Designing an antibody against a bacterial ABM domain protein

The surface this binder covers, on a bacterial ABM domain-containing protein, is a patch where strands lie beside helices, mixing aromatic and aliphatic side chains with arginines and acids. The binder is an antibody Fv with a heavy and a light chain. Every structure and binding outcome here is computed, with no laboratory measurement behind it.

The target sequence is: MTNRTGAVRLSGFLRCASVEDIQLVETHLPEHLRLTRAEPGCISFDVTQTDDPLIWRVEELFVDRAAFDFHQQRTRASEWFAATSAIPRDYEITAVA

The starting design is: VH: EVQLQQSGAELVKPGASVKLSCTASGFDIRDEPMHWVKQRPEKGLEWIGRIDLLYGNLKYDPKFQDKATITADTSSNTAYLQLSSLTSEDTAVYYCAGGRLFTPKYWGQGTTLTVSS VL: DIQMTQSPASLSASVGETVTITCRASGNIKKDLAWYQQKQGKSPQLLVYNADELADGVPSRFSGSGSGTQYSLKINSLQPEDFGSYYCQHYKGNLLTFGGGTKLEIK

In silico complex, binder last:
């Protein structure tokens, strides 16, 4: 997928501290992926486990800032966030020029 | 481009409080963490803490938990460091830094705080 | 709390030499380590994160390495603009802890 002017990209890592954190991610991620990918402004949304089982790579792309803000509002109210909010989110967010 | 612009030098008396500011451009404090770091003259760097508005988290180094208060104002894209009950040990340059949760990549120019009786 | 011991405290070297600065952690930090450069009178700048990943725009003569408790920053073919202070920083346990620093002076 190509980047578009005005698009918002988030990339980085979800850094689990324990097997319990991994289980929370595995339990709640499928629904979070489904709901996020159904958002009208979501271009791509990927969360994949790396070679270190505790570390999950996160790559997100949204059509514009409003789409990203909508996603963040929905996420904060979700079962996904309730379950995983204590897991550090080591992200960088950039606007595509 | 990202710029972090810090407030000017402060000269304050022991026992007072001070509030330092850091205004970002090209960097949205709603999205990425803002850290505060202390550096005493000819001394190393000490992390004070961070605010991560995206996920609602404040984190302090325990040494600063009763000394420092980190806040932010999203409407002005500004983070603040308030230091209370100032002593000569608080004399230092204070940096804001941001861009990542653990490895900040953008740094302000520093604010010199002098606590002098 | 995991402490960082950085060595040497100061180092003199000539342009063109290769230098190595080390940090030892008091416990396993699993490559949760960064290196910063601070030139005199300037703000710190990120050089390396995750022990061995170069930050954007950092010259390839800088490299990080290490695992467990022992980590190193190597500067190949030292340039005049490389003098200044260097700091390691671990981020294990959701806290940021800096080493004591190394002052690099050009002979």
């Amino acid at each position: 997928m190509t980047n578009r002017t005005g698009a918002v990209r988030l990339s980085g890592f979800l850094r689990c501290a324990s097997v319990e954190d991994i289980q929370l991610v595995e339990t709640h991620l499928p629904e979070h992926l489904r709901l996020t990918r159904a958002e009208p402004g979501c271009i791509s949304f990927d969360v994949t486990q790396t070679d270190d089982p505790l570390i999950w790579r996160v790559e997100e792309l949204f059509v514009d800032r409003a789409a990203f803000d909508f996603h963040q509002q929905r996420t904060r109210a979700s079962e996904w966030f309730a379950a995983t909010s204590a897991i550090p989110r080591d992200y960088e967010i950039t606007a595509v020029a | 481009e990202v710029q972090l612009q810090q407030s000017g030098a402060e000269l304050v008396k022991p026992g007072a409080s001070v509030k330092l500011s850091c205004t970002a451009s090209g960097f949205d404090i709603r999205d990425e963490p803002m850290h505060w770091v202390k550096q005493r003259p000819e001394k190393g760097l000490e992390w004070i803490g961070r605010i991560d508005l995206l996920y609602g988290n404040l984190k302090y180094d325990p040494k600063f938990q009763d000394k420092a208060t980190i806040t932010a104002d999203t409407s002005s894209n500004t983070a603040y460091l308030q230091l209370s009950s100032l002593t000569s040990e608080d004399t230092a340059v204070y940096y804001c830094a941001g861009g990542r949760l653990f490895t900040p990549k953008y740094w302000g120019q520093g604010t010199t705080l002098t606590v002098s009786s | 709390d995991i402490q960082m011991t950085q060595s040497p405290a100061s180092l003199s070297a000539s342009v063109g030499e290769t230098v190595t600065i080390t940090c030892r952690a008091s416990g396993n930090i699993k490559k949760d380590l960064a290196w910063y450069q601070q030139k005199q009178g300037k703000s710190p700048q990120l050089l390396v994160y995750n022990a061995d990943e170069l930050a954007d725009g950092v010259p390839s003569r800088f490299s990080g390495s290490g695992s467990g408790t022992q980590y190193s920053l190597k500067i190949n073919s030292l340039q005049p603009e490389d003098f200044g202070s260097y700091y390691c920083q671990h981020y294990k346990g959701n806290l940021l802890t800096f080493g004591g620093g190394t002052k690099l002076e050009i002979k």

Numbering runs sequentially along each chain, and binder residues are marked heavy or light. Each candidate is compared with the parent, the best design so far.

The first candidate is heavy L54M + Y55F + F102S. In the parent, heavy Leu54 touches target Gln72 and makes a backbone hydrogen bond to Arg76. Heavy Tyr55 lies against target Phe81, Arg89 and Tyr91, and heavy Phe102 against target Arg15, Pro88 and Asp90. Do these replacements weaken the interaction?

Yes, it is predicted to weaken. Heavy Met54 meets target Phe68 and Ile93, heavy Phe55 keeps the tyrosine's neighbours, and heavy Ser102 offers just a hydrogen bond to target Asp90. Heavy Leu101 also leaves target Pro88. Thinner packing around that proline may contribute, but no replacement can be singled out.

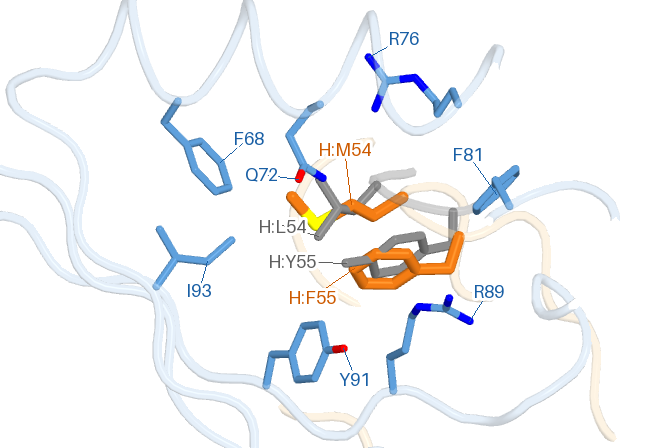
Heavy Y55F and L54M, with old side chains in gray, new ones in orange, and target residues including Phe68, Phe81 and Tyr91 in blue. These views use one predicted model apiece and draw its polar contacts as dashes; the discussion ignores those that don't recur across predictions.

Heavy Leu101, in CDR-H3, rests on target Pro88 and Asp90, and its backbone hydrogen-bonds to the latter. True or false: heavy L101F would cost some binding.

False; predicted binding is retained, and the parent stays. The ring covers target Pro88 and Arg89, perhaps offsetting its lost contacts with Asp90 and the lost packing between heavy Arg100 and target Glu92.

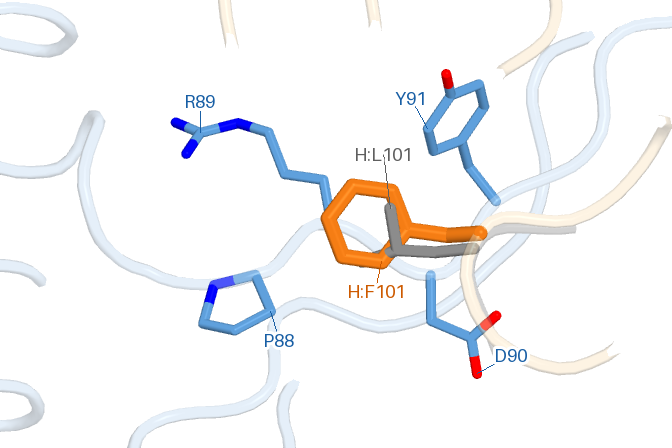
Heavy L101F with target Pro88, Arg89, Asp90 and Tyr91.

Heavy L101Y puts tyrosine in place of that same leucine over target Pro88 and Asp90. Can you predict the effect on complex formation?

It is predicted to be essentially unaffected, so leucine remains. Tyrosine touches both residues without the backbone hydrogen bond, while heavy Arg100 loses its salt bridge to target Asp90 and its packing against Glu92. The site seems to accommodate a ring without profiting from it.

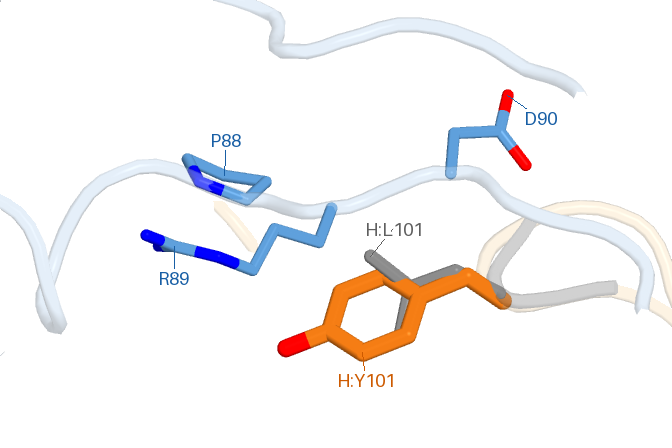
Heavy L101Y with target Pro88, Arg89 and Asp90.

Heavy Asp31, in CDR-H1, forms a salt bridge with target Arg65 and touches Ile93. What affinity change do you expect for heavy D31G?

A large predicted decrease. The candidate cannot be placed reliably on the target, so its contacts are unknown. Glycine removes the charge and loosens the backbone, which suggests that the aspartate serves as an anchor.

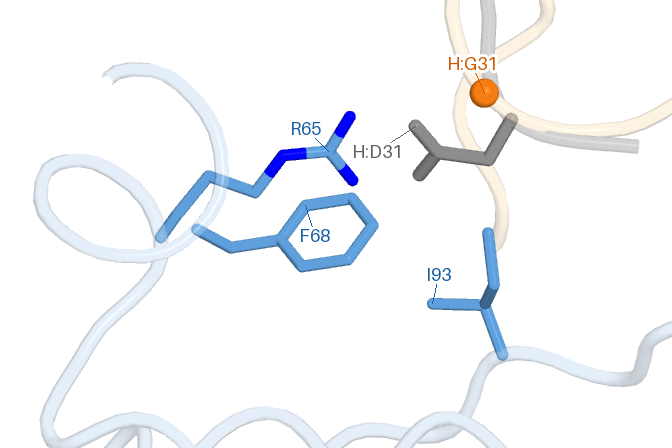
Heavy D31G with target Arg65, Phe68 and Ile93.

Heavy Gly56, in CDR-H2, makes no consistent contact with the target. Does heavy G56E weaken the interaction?

No, the modelled interaction tightens, and this candidate becomes the parent. The glutamate lies along Arg76 on a target helix and forms a salt bridge with it. Heavy Leu54 also gains target Phe68 and Ile93, and light Asn94 reaches target Pro88. The added charge pair probably helps seat the loop.

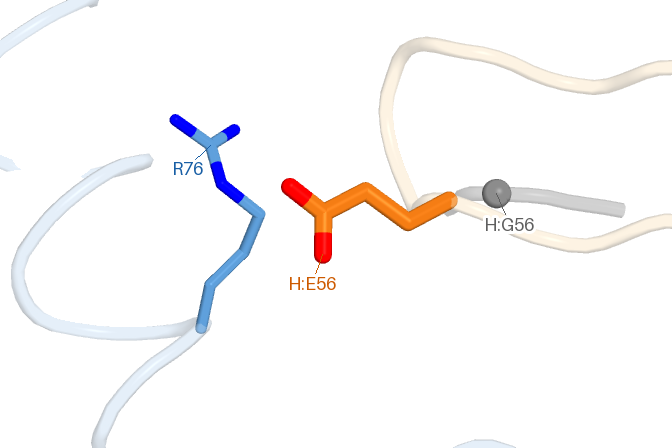
Heavy G56E with target Arg76.

Heavy Leu54 now touches target Phe68, Gln72 and Ile93, heavy Tyr55 still meets target Phe81, Arg89 and Tyr91, and light Asp32 pairs with target Arg15. True or false: heavy L54D + heavy Y55K + light D32Q would cost some binding.

True, predicted binding falls sharply, and no dependable arrangement of the complex emerges. Putting charges against a largely nonpolar patch and removing a salt bridge could each do harm, but their shares cannot be separated.

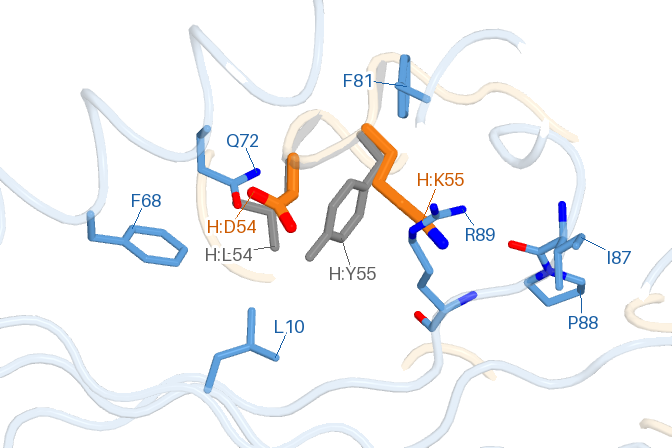
Heavy Y55K and L54D laid onto the parent's pose, with target residues including Phe68, Gln72, Phe81 and Arg89.

Consider heavy Y55H + heavy L101F + light N94G. The tyrosine sits against target Phe81, Arg89 and Tyr91, the leucine against target Pro88, Arg89 and Asp90, and the asparagine against target Pro88. What happens to complex formation?

It is predicted to be strongly disfavoured, with the binder's position left uncertain. Since heavy L101F alone is tolerated in the starting design, suspicion leans toward the smaller, more polar histidine, the glycine, or the combination.

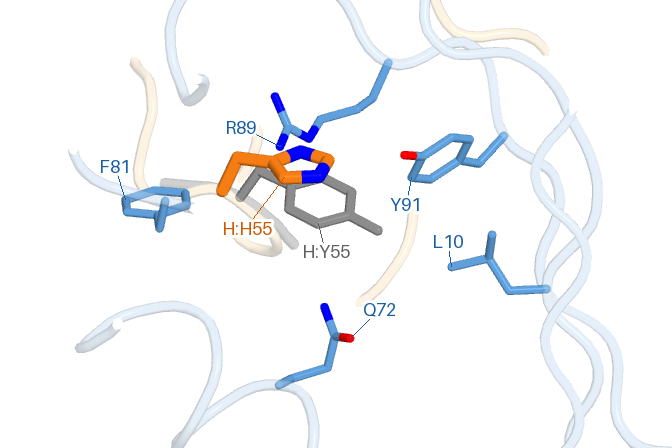
Heavy Y55H with target residues including Phe81, Arg89 and Tyr91.

Heavy L101V shortens the leucine that spans target Pro88, Arg89 and Asp90. What is the expected affinity change?

A large predicted increase, and the valine is carried forward. It contacts target Asp90 and Tyr91, and heavy Arg100 gains a hydrogen bond to the backbone of target Tyr91. A compact side chain may let CDR-H3 settle closer to this strand.

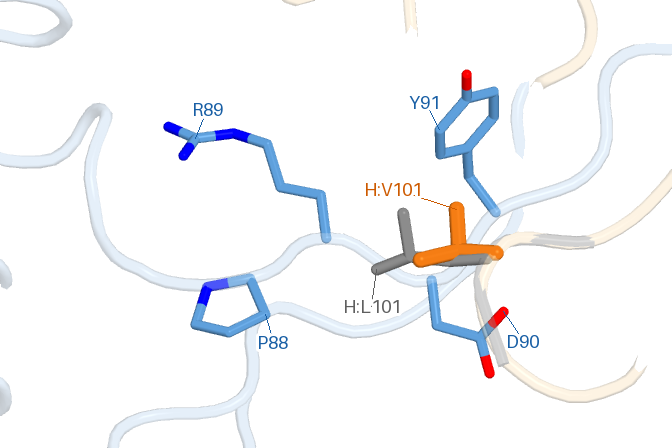
Heavy L101V with target Pro88, Arg89, Asp90 and Tyr91.

Light Tyr91, in CDR-L3, only grazes target Arg15. Does removing its hydroxyl through light Y91F weaken the interaction?

No, the computed interaction is essentially unaffected, and the parent is kept. The phenylalanine settles against target Arg15. Heavy Arg100 takes over the salt bridge to target Glu92 from heavy Lys105 but loses its hydrogen bond to the backbone of target Tyr91, so gains and losses may cancel.

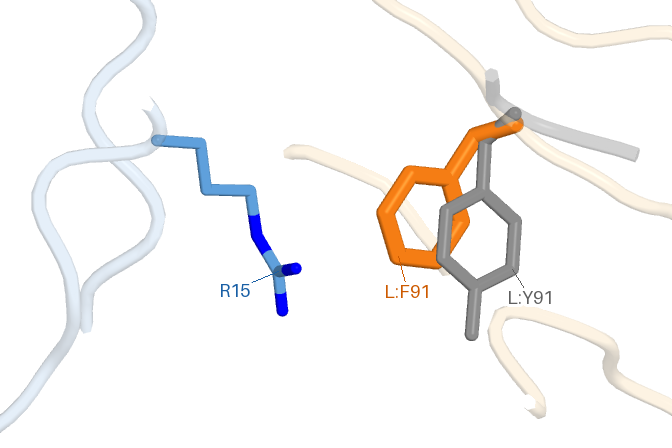
Light Y91F with target Arg15.

Heavy Y55D swaps the ring lying against target Phe81, Arg89 and Tyr91 for a short acid. True or false: this would cost some binding.

True, and the predicted loss is large. The aspartate scarcely reaches target Phe81 and Arg89, and target Tyr91 loses its contacts with heavy Asp52 and heavy Val101. Despite the nearby arginine, a negative charge apparently cannot substitute for a broad ring.

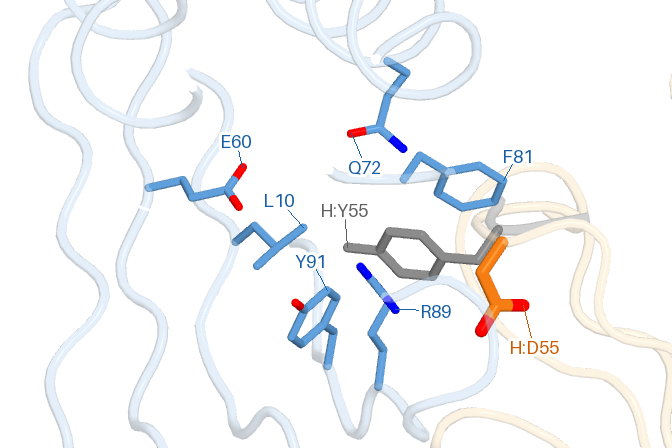
Heavy Y55D with target residues including Glu60, Phe81, Arg89 and Tyr91.

Heavy Y55L offers those same three target neighbours a branched, nonpolar side chain. How do you predict complex formation responds?

It is strongly disfavoured in the model. Leucine keeps target Arg89 and Tyr91 but misses Phe81, and a new salt bridge between heavy Arg100 and target Glu92 does not compensate. Hydrophobicity alone seems insufficient without the reach and flat face of the ring.

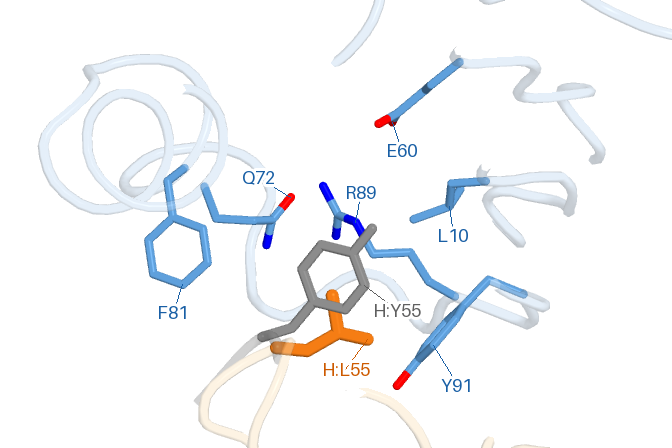
Heavy Y55L with target residues including Leu10, Phe81, Arg89 and Tyr91.

Heavy Arg30, in CDR-H1, sits close to another positive charge, target Arg65. What affinity change do you expect for heavy R30S?

A predicted decrease, so the arginine stays. Serine makes no lasting contact with the target. Removing a repulsion would ordinarily help, and the contacts do not explain this result.

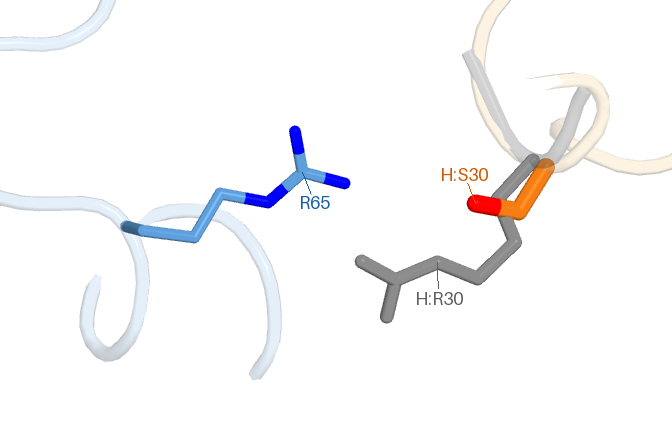
Heavy R30S with target Arg65.

Heavy Y55F, now on its own, removes the hydroxyl from the ring beside target Phe81, Arg89 and Tyr91. Does it weaken the interaction?

No, the predicted interaction is much the same, and the parent keeps its tyrosine. Phenylalanine holds the same partners, so the ring appears to matter more than the hydroxyl. This hints that the first candidate suffers from its other replacements, although its parent differs.

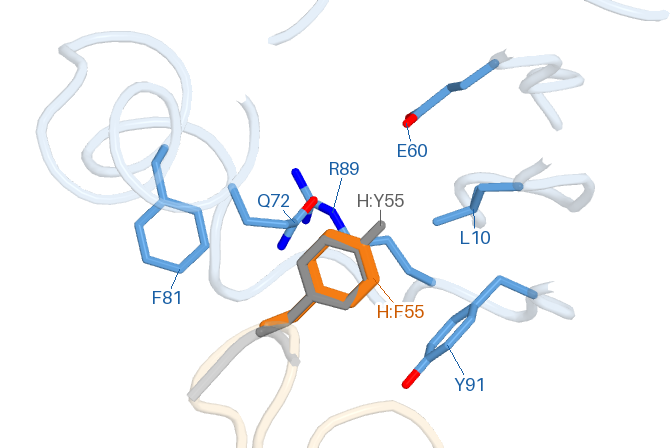
Heavy Y55F with target residues including Gln72, Phe81, Arg89 and Tyr91.

In the parent, heavy Arg30 is near target Arg65, heavy Glu32 has no stable target partner, and heavy Val101 touches target Asp90 and Tyr91. True or false: heavy R30L + E32K + V101L would cost some binding.

False; the candidate gains predicted binding and becomes the parent. Heavy Leu30 brushes target Arg65 and Tyr91, heavy Lys32 skims target Tyr91 and Ile93, and heavy Leu101 recovers target Pro88 and its backbone hydrogen bond to Asp90. Heavy Pro33 and heavy Arg100 close against target Tyr91, and the arginine replaces heavy Lys105 in pairing with target Glu92. Better enclosure of that tyrosine may explain the gain, but nothing here shows that leucine alone beats valine.

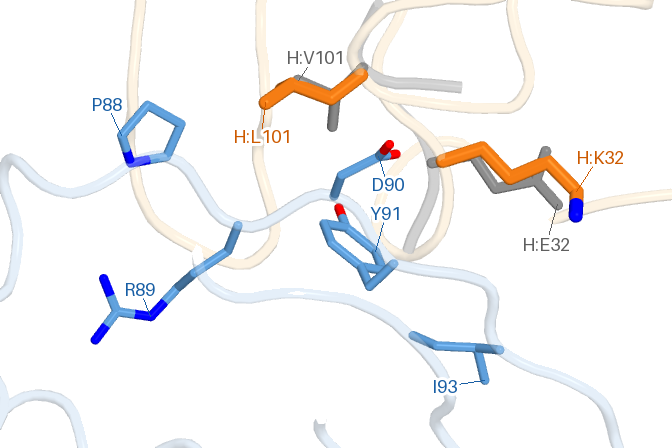
Heavy V101L and E32K with target residues including Pro88, Asp90, Tyr91 and Ile93.

Take heavy L30Y + Y55D + L101F. Heavy Leu30 lightly meets target Arg65 and Tyr91, heavy Tyr55 rests on target Phe81, Arg89 and Tyr91, and heavy Leu101 holds target Pro88 and Asp90. What is your prediction for complex formation?

It is predicted to be strongly disfavoured, with no trustworthy bound structure. Heavy Y55D is the likeliest cause, given its effect alone, though the other replacements may contribute.

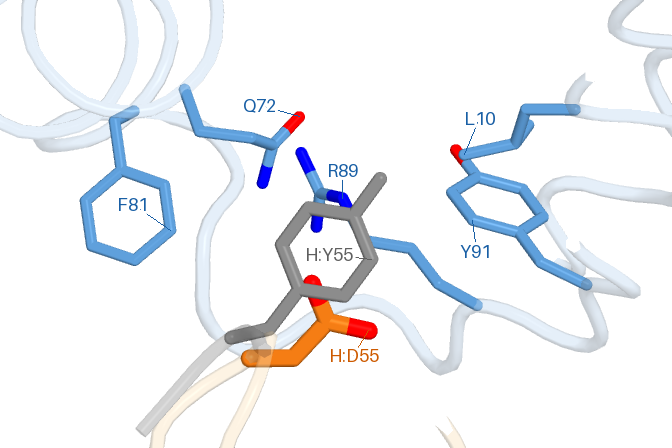
Heavy Y55D with target residues including Phe81, Arg89 and Tyr91.

Heavy Leu53 lies in CDR-H2 without regularly touching the target. What is the expected affinity change for heavy L53F?

A large predicted decrease. The ring hardly reaches target Arg76, and although heavy Phe102 gains target Pro88, both heavy Pro33 and heavy Asp52 lose hold of target Tyr91. The extra bulk probably displaces neighbours that do make contact.

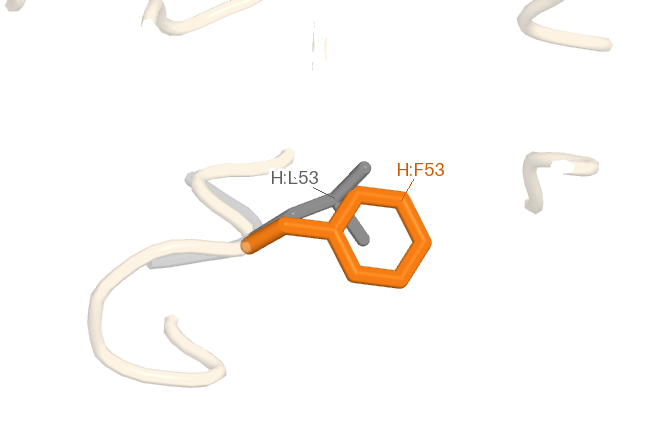
Heavy L53F, with no target residue close enough to be drawn.

The best design overall is the starting antibody with heavy R30L + E32K + G56E, heavy position 101 having returned to leucine. It is predicted to bind far better than the start, and its interface is modelled with confidence.

Its sequence is: VH: EVQLQQSGAELVKPGASVKLSCTASGFDILDKPMHWVKQRPEKGLEWIGRIDLLYENLKYDPKFQDKATITADTSSNTAYLQLSSLTSEDTAVYYCAGGRLFTPKYWGQGTTLTVSS VL: DIQMTQSPASLSASVGETVTITCRASGNIKKDLAWYQQKQGKSPQLLVYNADELADGVPSRFSGSGSGTQYSLKINSLQPEDFGSYYCQHYKGNLLTFGGGTKLEIK

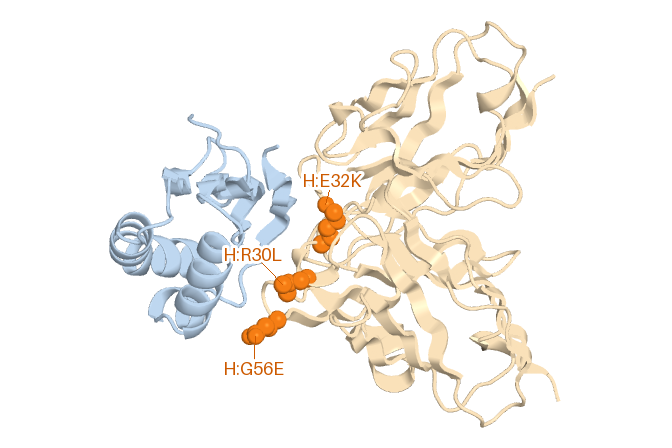
The whole final complex, with the target in pale blue, the binder in pale orange, and side chains that differ from the start as orange spheres.

The predictions favour a binder that surrounds target Tyr91, here with heavy Pro33, Asp52, Leu54, Tyr55 and Arg100. The clearest preference is for tyrosine or phenylalanine at heavy 55, reaching target Phe81 as well. Heavy 101 is more permissive: valine helps in one parent, leucine serves in the best design, and rings alone add nothing. Nonpolar heavy Leu54 and Phe102 look worth keeping, though they are only changed in combinations.

The predictions also favour acids facing the target's arginines: heavy Asp31 for Arg65, heavy Glu56 for Arg76 and, less certainly, light Asp32 for Arg15. Heavy Arg100 answers target Asp90 and Glu92, while heavy Leu30 and Lys32 are supported only as part of a group. The changes to avoid, as modelled, are stripping the acid from heavy 31, placing a charged or aliphatic residue at heavy 55, shrinking heavy 30 to serine, and crowding heavy 53 with a ring.